The target is a glutaredoxin from Gammaproteobacteria.

Target sequence: MSEIIIYAKDYCPYCKTAKALMKSLNWQFHEIDVTHNATAFAEMVSLSQRKTVPQIFIKGEHIGGCDDFKAYLKQRGALSVSGDE

Starting nanobody, numbered sequentially along the chain: QVQLQESGGGLVQAGGSLRLSCAASGSDISIYAVDWDRQAPGKQRELVATIDDFGLTAYADSVKGRFTISRDNAKNTVYLQMNSLKPEDTAVYYCNAARVDYFLGEQSYWGQGTQVTVSS

Predicted starting complex, target first:
Amino acid sequence: MSEIIIYAKDYCPYCKTAKALMKSLNWQFHEIDVTHNATAFAEMVSLSQRKTVPQIFIKGEHIGGCDDFKAYLKQRGALSVSGDE
Amino acid sequence: QVQLQESGGGLVQAGGSLRLSCAASGSDISIYAVDWDRQAPGKQRELVATIDDFGLTAYADSVKGRFTISRDNAKNTVYLQMNSLKPEDTAVYYCNAARVDYFLGEQSYWGQGTQVTVSS
């Protein structure tokens, strides 16, 4: 099973969207909450060079934020464009 | 939409200090994560310091202990205090405000830059 790490904040709708997609695919993930964790926030910035959440890593590769994750899923055929529901 | 205006750059001797300001208009800066980036001639732009909307900060190794980013949401402004300046800090410094909007996706806005020149 691929290792998935998501850096997220409390009450972040884009983080909720990314996690909901992972859950709908039955993907397990490890969430790192950076809301009040300066060390985790600095780690996220160092690894991603980005300051916004979410930031998603798969097998150690930085995928990006929620929009990047949706594009990643679309490329793999795991997310249908708009018509799936 | 936010508009950003940097100020506070100039010429300073090595060992000196400068305080850069990034004044925002058109929107409340408090909802954005803000960073300061710099670009020296012939080099790639690099992230120097960042402060998120909750006040958490991160710094490039090259500036840790010398630079401090802060925000004053009442003045709609983000600051970069630069102490113990070195000639290698010479660059154009840019501020960038970013957030992820649920409907519009990633939004990112840049200022025009302010020159910092550190003489030996």
């Amino acid at each position: 099973m691929s290792e998935i790490i998501i850096y997220a904040k409390d009450y972040c709708p884009y983080c909720k969207t990314a996690k909901a997609l992972m859950k709908s695919l039955n993907w397990q993930f490890h969430e790192i909450d950076v809301t009040h964790n300066a060390t985790a926030f600095a780690e996220m910035v160092s690894l991603s060079q980005r300051k916004t959440v979410p930031q998603i890593f798969i097998k150690g590769e930085h995928i990006g934020g929620c929009d990047d994750f949706k594009a990643y899923l679309k490329q793999r055929g795991a997310l249908s464009v708009s018509g799936d529901e | 939409q936010v508009q950003l205006q940097e100020s506070g750059g100039g010429l300073v001797q090595a060992g000196g200090s400068l305080r850069l300001s990034c004044a925002a208009s058109g929107s409340d800066i408090s909802i954005y994560a803000v960073d300061w980036d710099r670009q020296a001639p012939g080099k790639q732009r690099e992230l120097v310091a960042t402060i998120d909307d909750f006040g958490l900060t991160a710094y490039a190794d090259s500036v840790k202990g010398r630079f401090t980013i802060s925000r004053d949401n009442a003045k709609n402004t983000v600051y970069l205090q630069m102490n113990s300046l070195k000639p290698e800090d010479t660059a154009v410094y840019y501020c960038n405000a970013a957030r992820v909007d649920y409907f519009l996706g990633e939004q990112s806005y840049w200022g025009q830059g302010t020159q910092v020149t550190v003489s030996s």

All structures and effects described here are computed, not measured, and each outcome comes from comparing predicted interfaces.

The first variant combines D52→R in CDR2 of the binder with R99→Y in CDR3, and the predicted result is that binding deteriorates. D52 forms a salt bridge with target K9 and rests against target F41, whereas R99 only grazes target T52. The variant cannot be placed reliably on the target. An arginine at 52 would bring a long, positive side chain toward a lysine, a plausible source of repulsion, although the two replacements cannot be separated. The starting design remains the parent sequence.

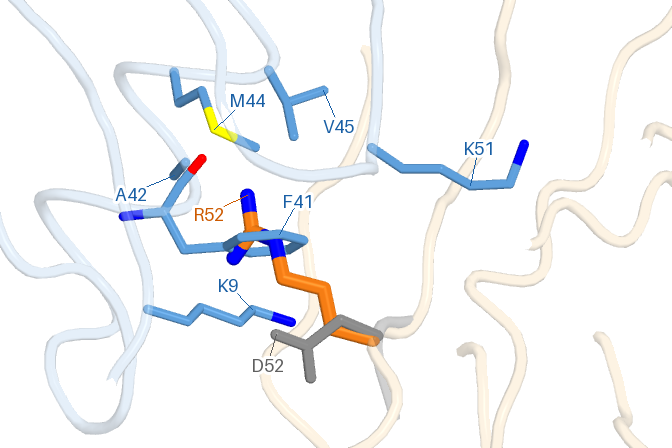
D52→R near target K9 and F41, with the variant laid onto the earlier design's pose; the old side chain is gray, the new one orange and the target's residues blue. Dashes in these pictures mark polar contacts in a single prediction; the text follows the consensus of the predictions, so the two can differ.

Under A98→N, in CDR3, predicted affinity for the target goes down. The alanine makes only glancing contact with target K51 and T52, and with asparagine no dependable binding arrangement emerges. The larger, polar side chain may fit poorly at the base of the loop, but the contacts do not establish a cause. Alanine is kept.

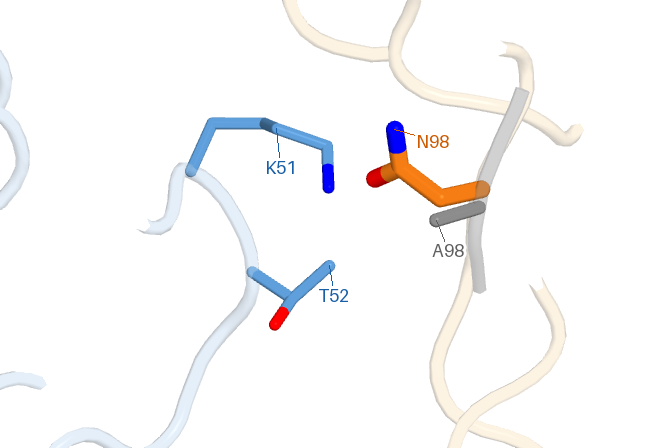
A98→N beside target K51 and T52.

Provided T50→V is present in CDR2, the binder's hold on the target is expected to tighten. The threonine lies against target F41 and V45, while the valine lies against F41 and K51. The two side chains are nearly the same shape, but valine has a methyl in place of the hydroxyl, which probably suits an aromatic ring and the hydrocarbon stem of a lysine better. This variant becomes the parent sequence.

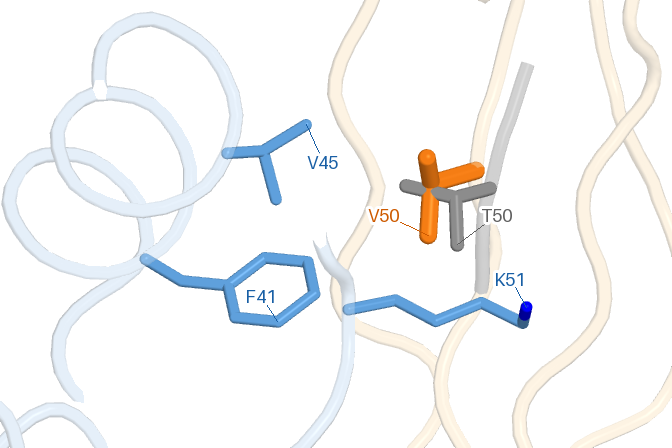
T50→V with target F41, V45 and K51.

The modelled effect of A58→Y in CDR2 together with L104→H in CDR3 is improved engagement of the target. A58 touches target F41, A42 and V45. The tyrosine gives up F41 but extends along the same helix to cover A42, V45 and S46. Position 104 has no persistent contact with either side chain, so the broader coverage by the ring is the likelier explanation, though this pair alone cannot prove it. Both replacements are carried forward.

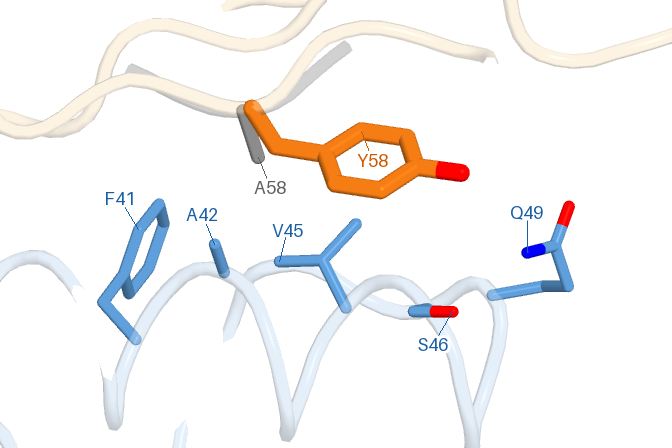
A58→Y against target F41, A42, V45 and S46.

Following A33→Q in CDR1, predicted binding is greatly reduced. The alanine sits directly against target K51, and the glutamine variant has no well-defined position on the target. A methyl group may be about all that fits here, with a longer side chain crowding the lysine. The parent sequence is unchanged.

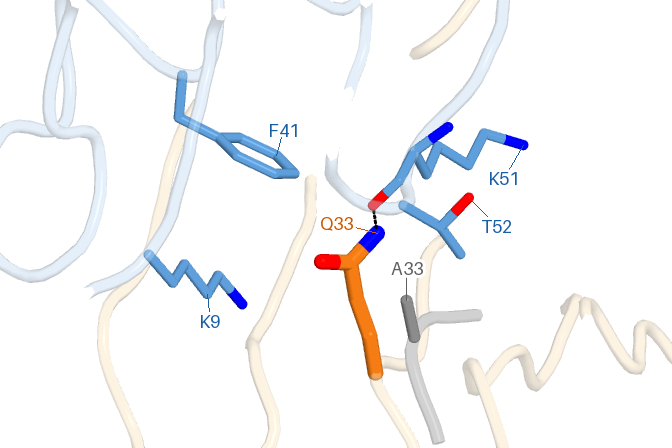
A33→Q near target K9, F41, K51 and T52.

For V100→D with F103→D, both in CDR3, the prediction is that binding improves. V100 makes nonpolar contact with target Y14 and T52. D100 instead lies against target K9 and V53, forming a salt bridge with the lysine and a hydrogen bond to the valine's backbone. Neither residue at 103 engages the target consistently in this comparison. The new polar pairing at 100 could account for the gain, but a contribution from 103 is not excluded. Both aspartates enter the parent sequence.

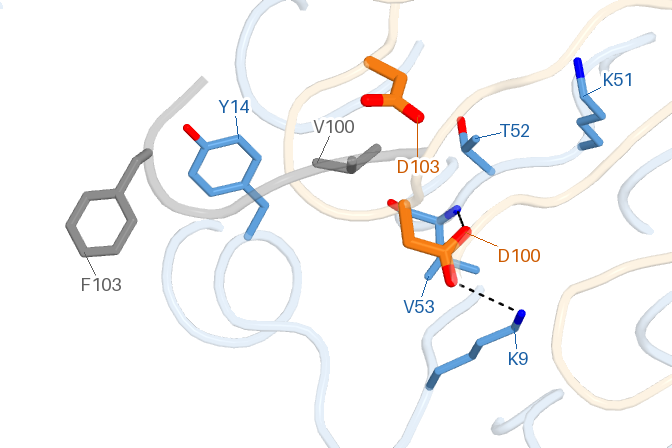
V100→D and F103→D with target K9, Y14, K51, T52 and V53.

Under F54→D, in CDR2, computed affinity falls. In the parent sequence the phenylalanine merely brushes target T35, whereas the aspartate gains a salt bridge with target K9 and a hydrogen bond to target Y11. At the same time, binder D100 loses its hold on K9 and its hydrogen bond to the target V53 backbone. The acids appear to compete for one lysine, so that a new salt bridge comes at the cost of an existing one. F54 stays.

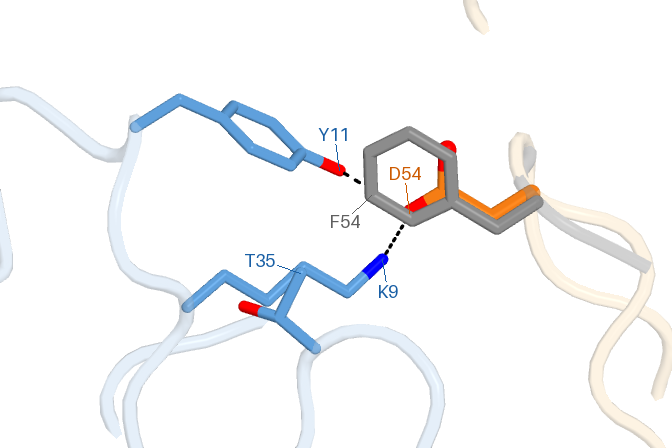
F54→D with target K9, Y11 and T35.

With D52→L present, the binder's hold is predicted to loosen sharply. The aspartate pairs with target K9 while touching F41, and the leucine variant yields no trustworthy model of the complex. Leucine branches at the same carbon as aspartate but cannot form hydrogen bonds through its side chain, which suggests that the site needs polarity despite the neighbouring ring. The replacement is discarded.

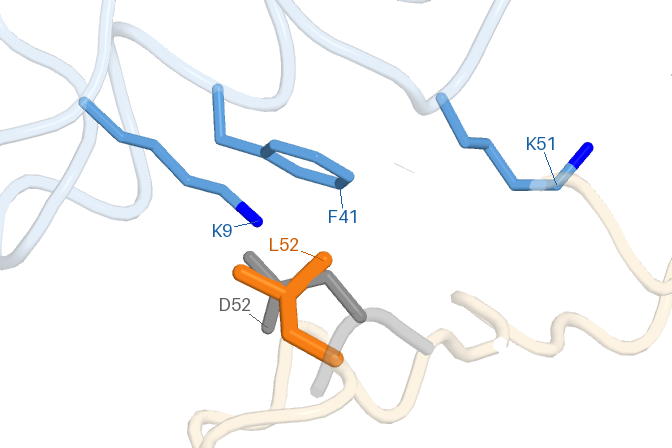
D52→L near target K9, F41 and K51.

The computed effect of D100→Y together with H104→L is much weaker engagement. The tyrosine rests on target Y14, T52 and V53, but the aspartate's salt bridge with K9 and hydrogen bond to the V53 backbone are gone. Position 104, returned to leucine, still makes no lasting contact. Aromatic packing seems a poor substitute for the polar anchoring at 100, although the reversion may share the responsibility. Neither replacement is kept.

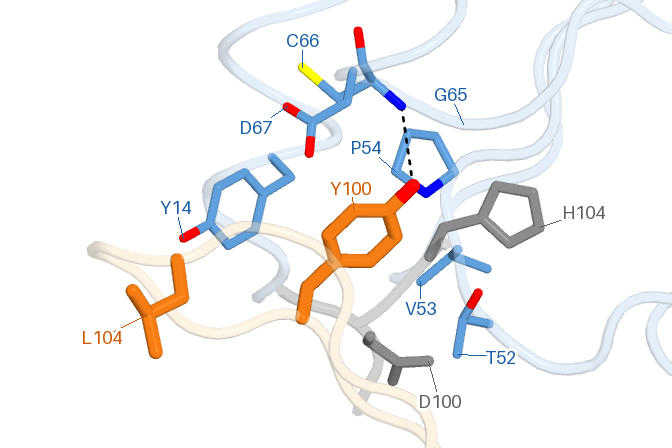
D100→Y and H104→L, with the old binder laid onto the new pose, near target Y14, T52, V53 and P54.

Following D52→I, modelled binding drops steeply. The aspartate's contacts with target K9 and F41 give way to a complex whose arrangement is uncertain. Isoleucine branches differently from leucine yet fares similarly, pointing to nonpolar bulk beside the lysine's charge as the shared difficulty. The parent sequence stands.

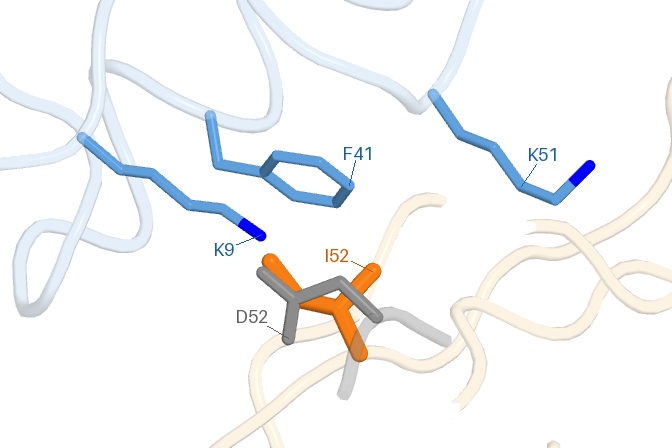
D52→I near target K9, F41 and K51.

When D52→W is combined with Y58→W, the prediction is that binding deteriorates severely. In the parent sequence, D52 engages target K9 and F41, and Y58 covers target A42, V45 and S46. The double tryptophan variant finds no convincing placement and is set aside. Since other large side chains at 52 are also unfavorable, that replacement could be sufficient, and little can be concluded about tryptophan at 58.

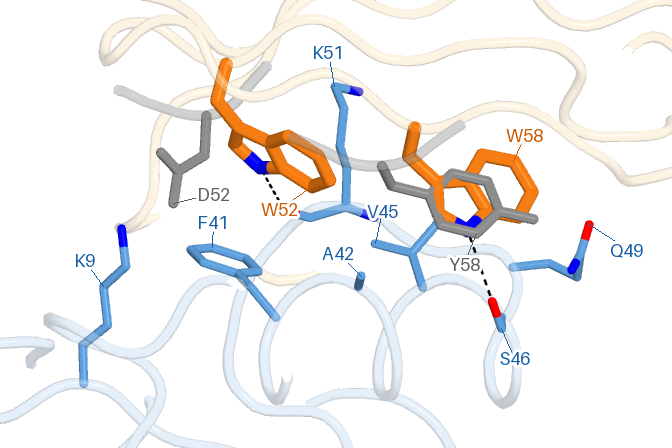
D52→W and Y58→W near target K9, F41, A42, V45 and S46.

Under D35→S in CDR1 and D52→N in CDR2, predicted affinity goes up. The serine stays against target K51, with a hydrogen bond in place of the aspartate's salt bridge. The asparagine keeps contact with target F41 but gives up the salt bridge to K9, and binder D100 ceases to pack against that lysine while still pairing with its charge. Neutral polar groups may be less costly to bury here, and binder D53 and D100 already supply K9 with acidic partners. Neither replacement can be credited alone, but position 52 evidently need not be charged if it stays small and polar. This variant becomes the parent sequence.

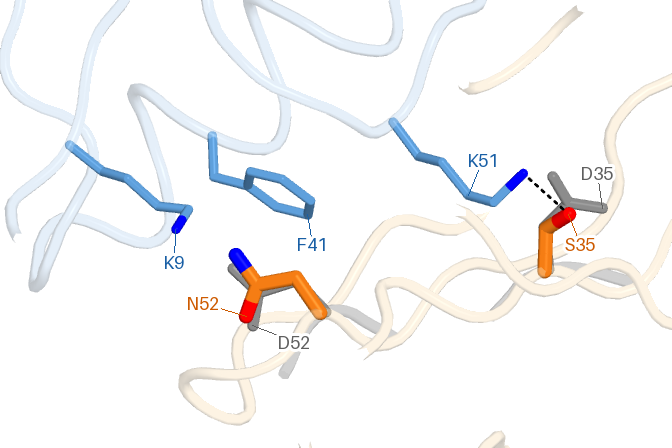
D35→S and D52→N with target K9, F41 and K51.

With the reversion Y58→A, the binder's hold is expected to loosen greatly. Alanine regains target F41 and keeps A42 and V45, but does not reach S46. Framework residue L47 of the binder picks up target V45, while binder D100 stops packing on target V53. This single replacement isolates the value of the tyrosine, which is retained, and suggests that its ring helps to seat the whole binder.

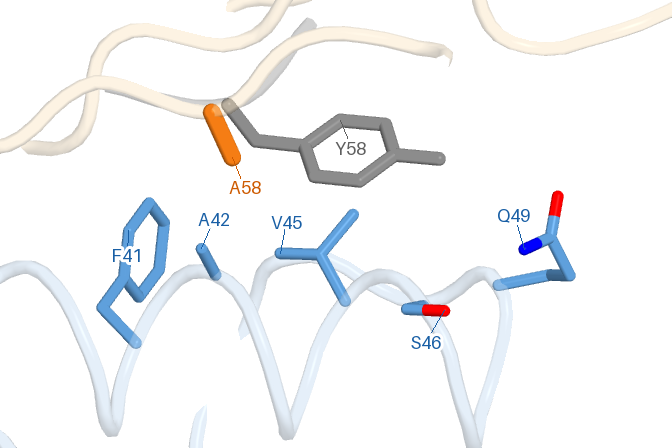
Y58→A against target F41, A42, V45 and S46.

The predicted effect of Y58→P with D103→S is a large reduction in engagement. Like alanine, proline touches target F41, A42 and V45 without reaching S46, and binder L47 shifts from target Q49 to V45. In the present parent sequence, D103 lies along target R50, K51 and T52, hydrogen bonding to the backbone of K51 and T52 and to the T52 side chain. Serine loses all of this and makes only a backbone-mediated hydrogen bond with target Y14. Either loss could be costly, and neither replacement is adopted.

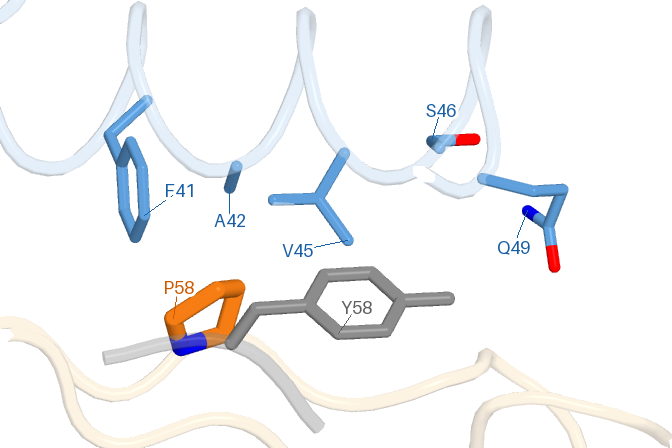
Y58→P against target F41, A42, V45 and S46.

Following T57→I in CDR2, predicted binding is essentially unaltered. Both side chains only skim target F41 and A42, so the added hydrophobicity presumably has little surface to act on. The parent sequence keeps its threonine.

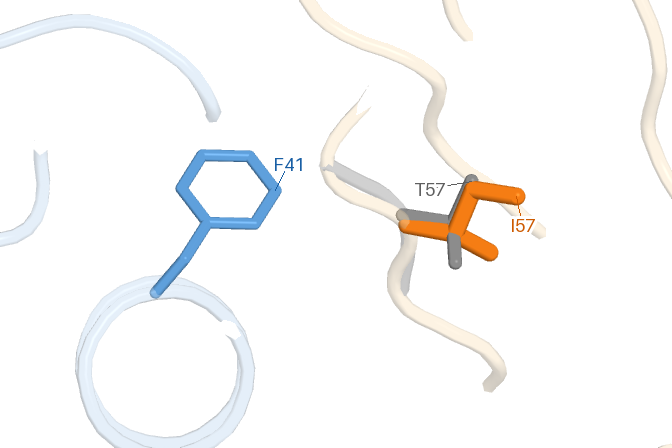
T57→I beside target F41.

For F54→D combined with Y58→A, the modelled outcome is weaker binding. F54, which now rests on target K9, T35 and H36, exchanges that packing for a salt bridge with K9 and a hydrogen bond to target Y11. A58 again touches target F41 at the expense of S46, and binder L47 moves from target Q49 to V45. Each replacement is unfavorable alone, but the pair is less damaging than Y58→A by itself, which the contacts do not clearly explain. Both aromatic residues are kept.

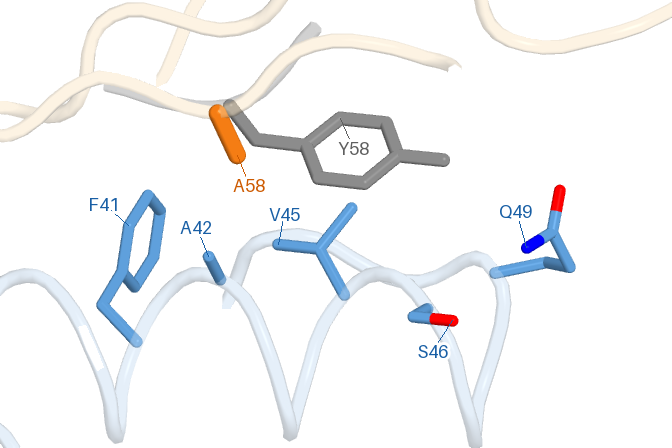
Y58→A with target F41, A42, V45, S46 and Q49.

Under D53→G in CDR2 and D100→Q in CDR3, computed affinity falls a long way. Both aspartates form salt bridges with target K9. Glycine has no lasting contact, while glutamine lies on target Y14 and hydrogen bonds to the target V53 backbone; binder D101 also gains a backbone hydrogen bond with Y14. These neutral interactions apparently cannot make up for leaving K9 without its acidic partners, though the share of each replacement is unknown. The variant is not carried forward.

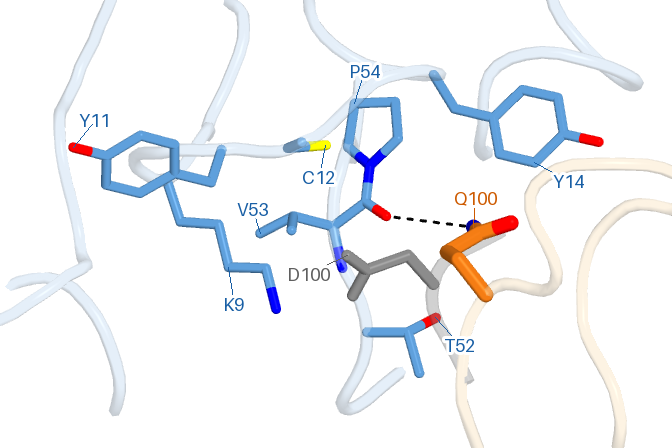
D100→Q with target K9, Y14, T52 and V53.

With Y58→A and Y102→P present, the binder's hold is predicted to slacken greatly. Position 58 again loses target S46, with the same shift of binder L47. In CDR3, Y102 lies on target Y14 and hydrogen bonds to target D67, whereas proline touches only target P13. Binder D100 also leaves K9 and V53 for Y14, suggesting that the loop is rearranged. Because Y58→A alone causes a large loss, the cost of the proline is uncertain. The parent sequence is retained.

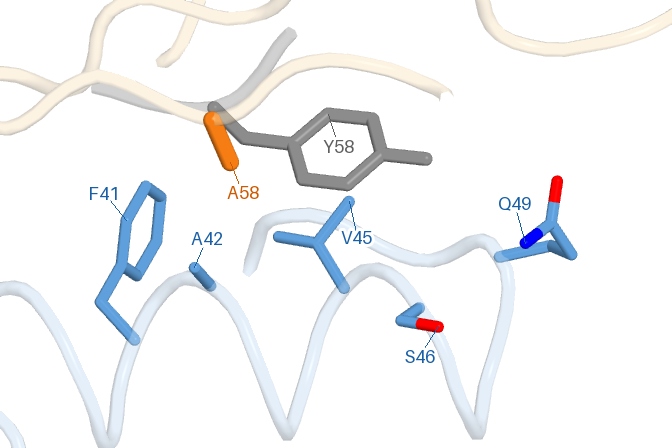
Y58→A beside target F41, A42, V45 and S46.

The modelled effect of F54→Y with D100→N is reduced engagement. The tyrosine keeps target T35 and H36 but loses the phenylalanine's contact with K9. Asparagine trades the salt bridge with K9 and the packing on target V53 for contact with target Y14 and a hydrogen bond to the V53 backbone, and binder D101 gains a backbone hydrogen bond with Y14. The resemblance to glutamine suggests that charge, beyond shape, holds position 100 toward K9, although the added hydroxyl at 54 may also matter. Neither replacement is kept.

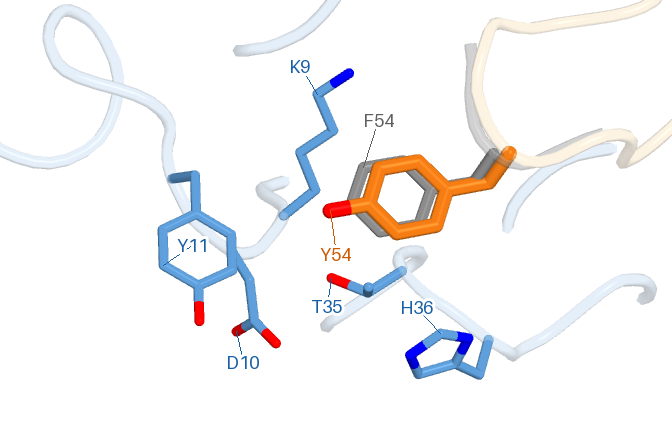
F54→Y with target K9, T35 and H36.

The best design overall carries D35→S, T50→V, D52→N, A58→Y, V100→D, F103→D and L104→H. It is predicted to bind far better than the starting nanobody, and its interface is modelled with confidence.

Final sequence: QVQLQESGGGLVQAGGSLRLSCAASGSDISIYAVSWDRQAPGKQRELVAVINDFGLTYYADSVKGRFTISRDNAKNTVYLQMNSLKPEDTAVYYCNAARDDYDHGEQSYWGQGTQVTVSS

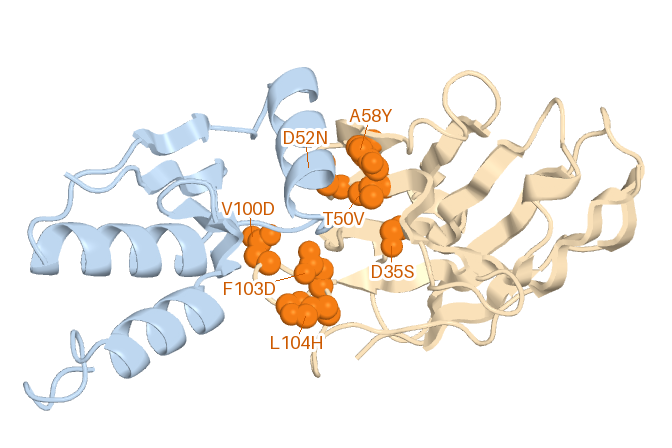
The whole final complex, with the target in pale blue, the binder in pale orange and the side chains that differ from the start as orange spheres.

Taken together, the predictions favor a binder that covers the target's helix from A38 to S46 with nonpolar and aromatic side chains. Binder V50 and L56 meet target F41, Y58 spans target A42, V45 and S46, and F54 rests on the adjoining loop at target T35 and H36. The evidence is most direct for valine at 50 and tyrosine at 58. Target K9 appears best served by aspartates at binder positions 53 and 100, with a small polar residue such as asparagine at 52. Around target K51, the preferred binder has a small A33 and neutral hydrogen-bonding partners, S35 and N96.

In the favored CDR3, D103 hydrogen bonds along target K51 and T52, while D101 and Y102 lie on target Y14 and reach D67. D101 also bonds to the backbone of target V53, C66 and D67, despite sitting near the like charge of D67. None of these three binder positions is tested in isolation, so their individual importance is uncertain.

The predictions argue against large or nonpolar side chains at binder position 52, glutamine at 33, asparagine at 98, a small residue at 58 and a further acid at 54. Every variant that gives up the aspartate at 100 is also predicted to bind less well, though always alongside another replacement. Position 57, at the edge of the interface, appears to offer little gain from added hydrophobicity.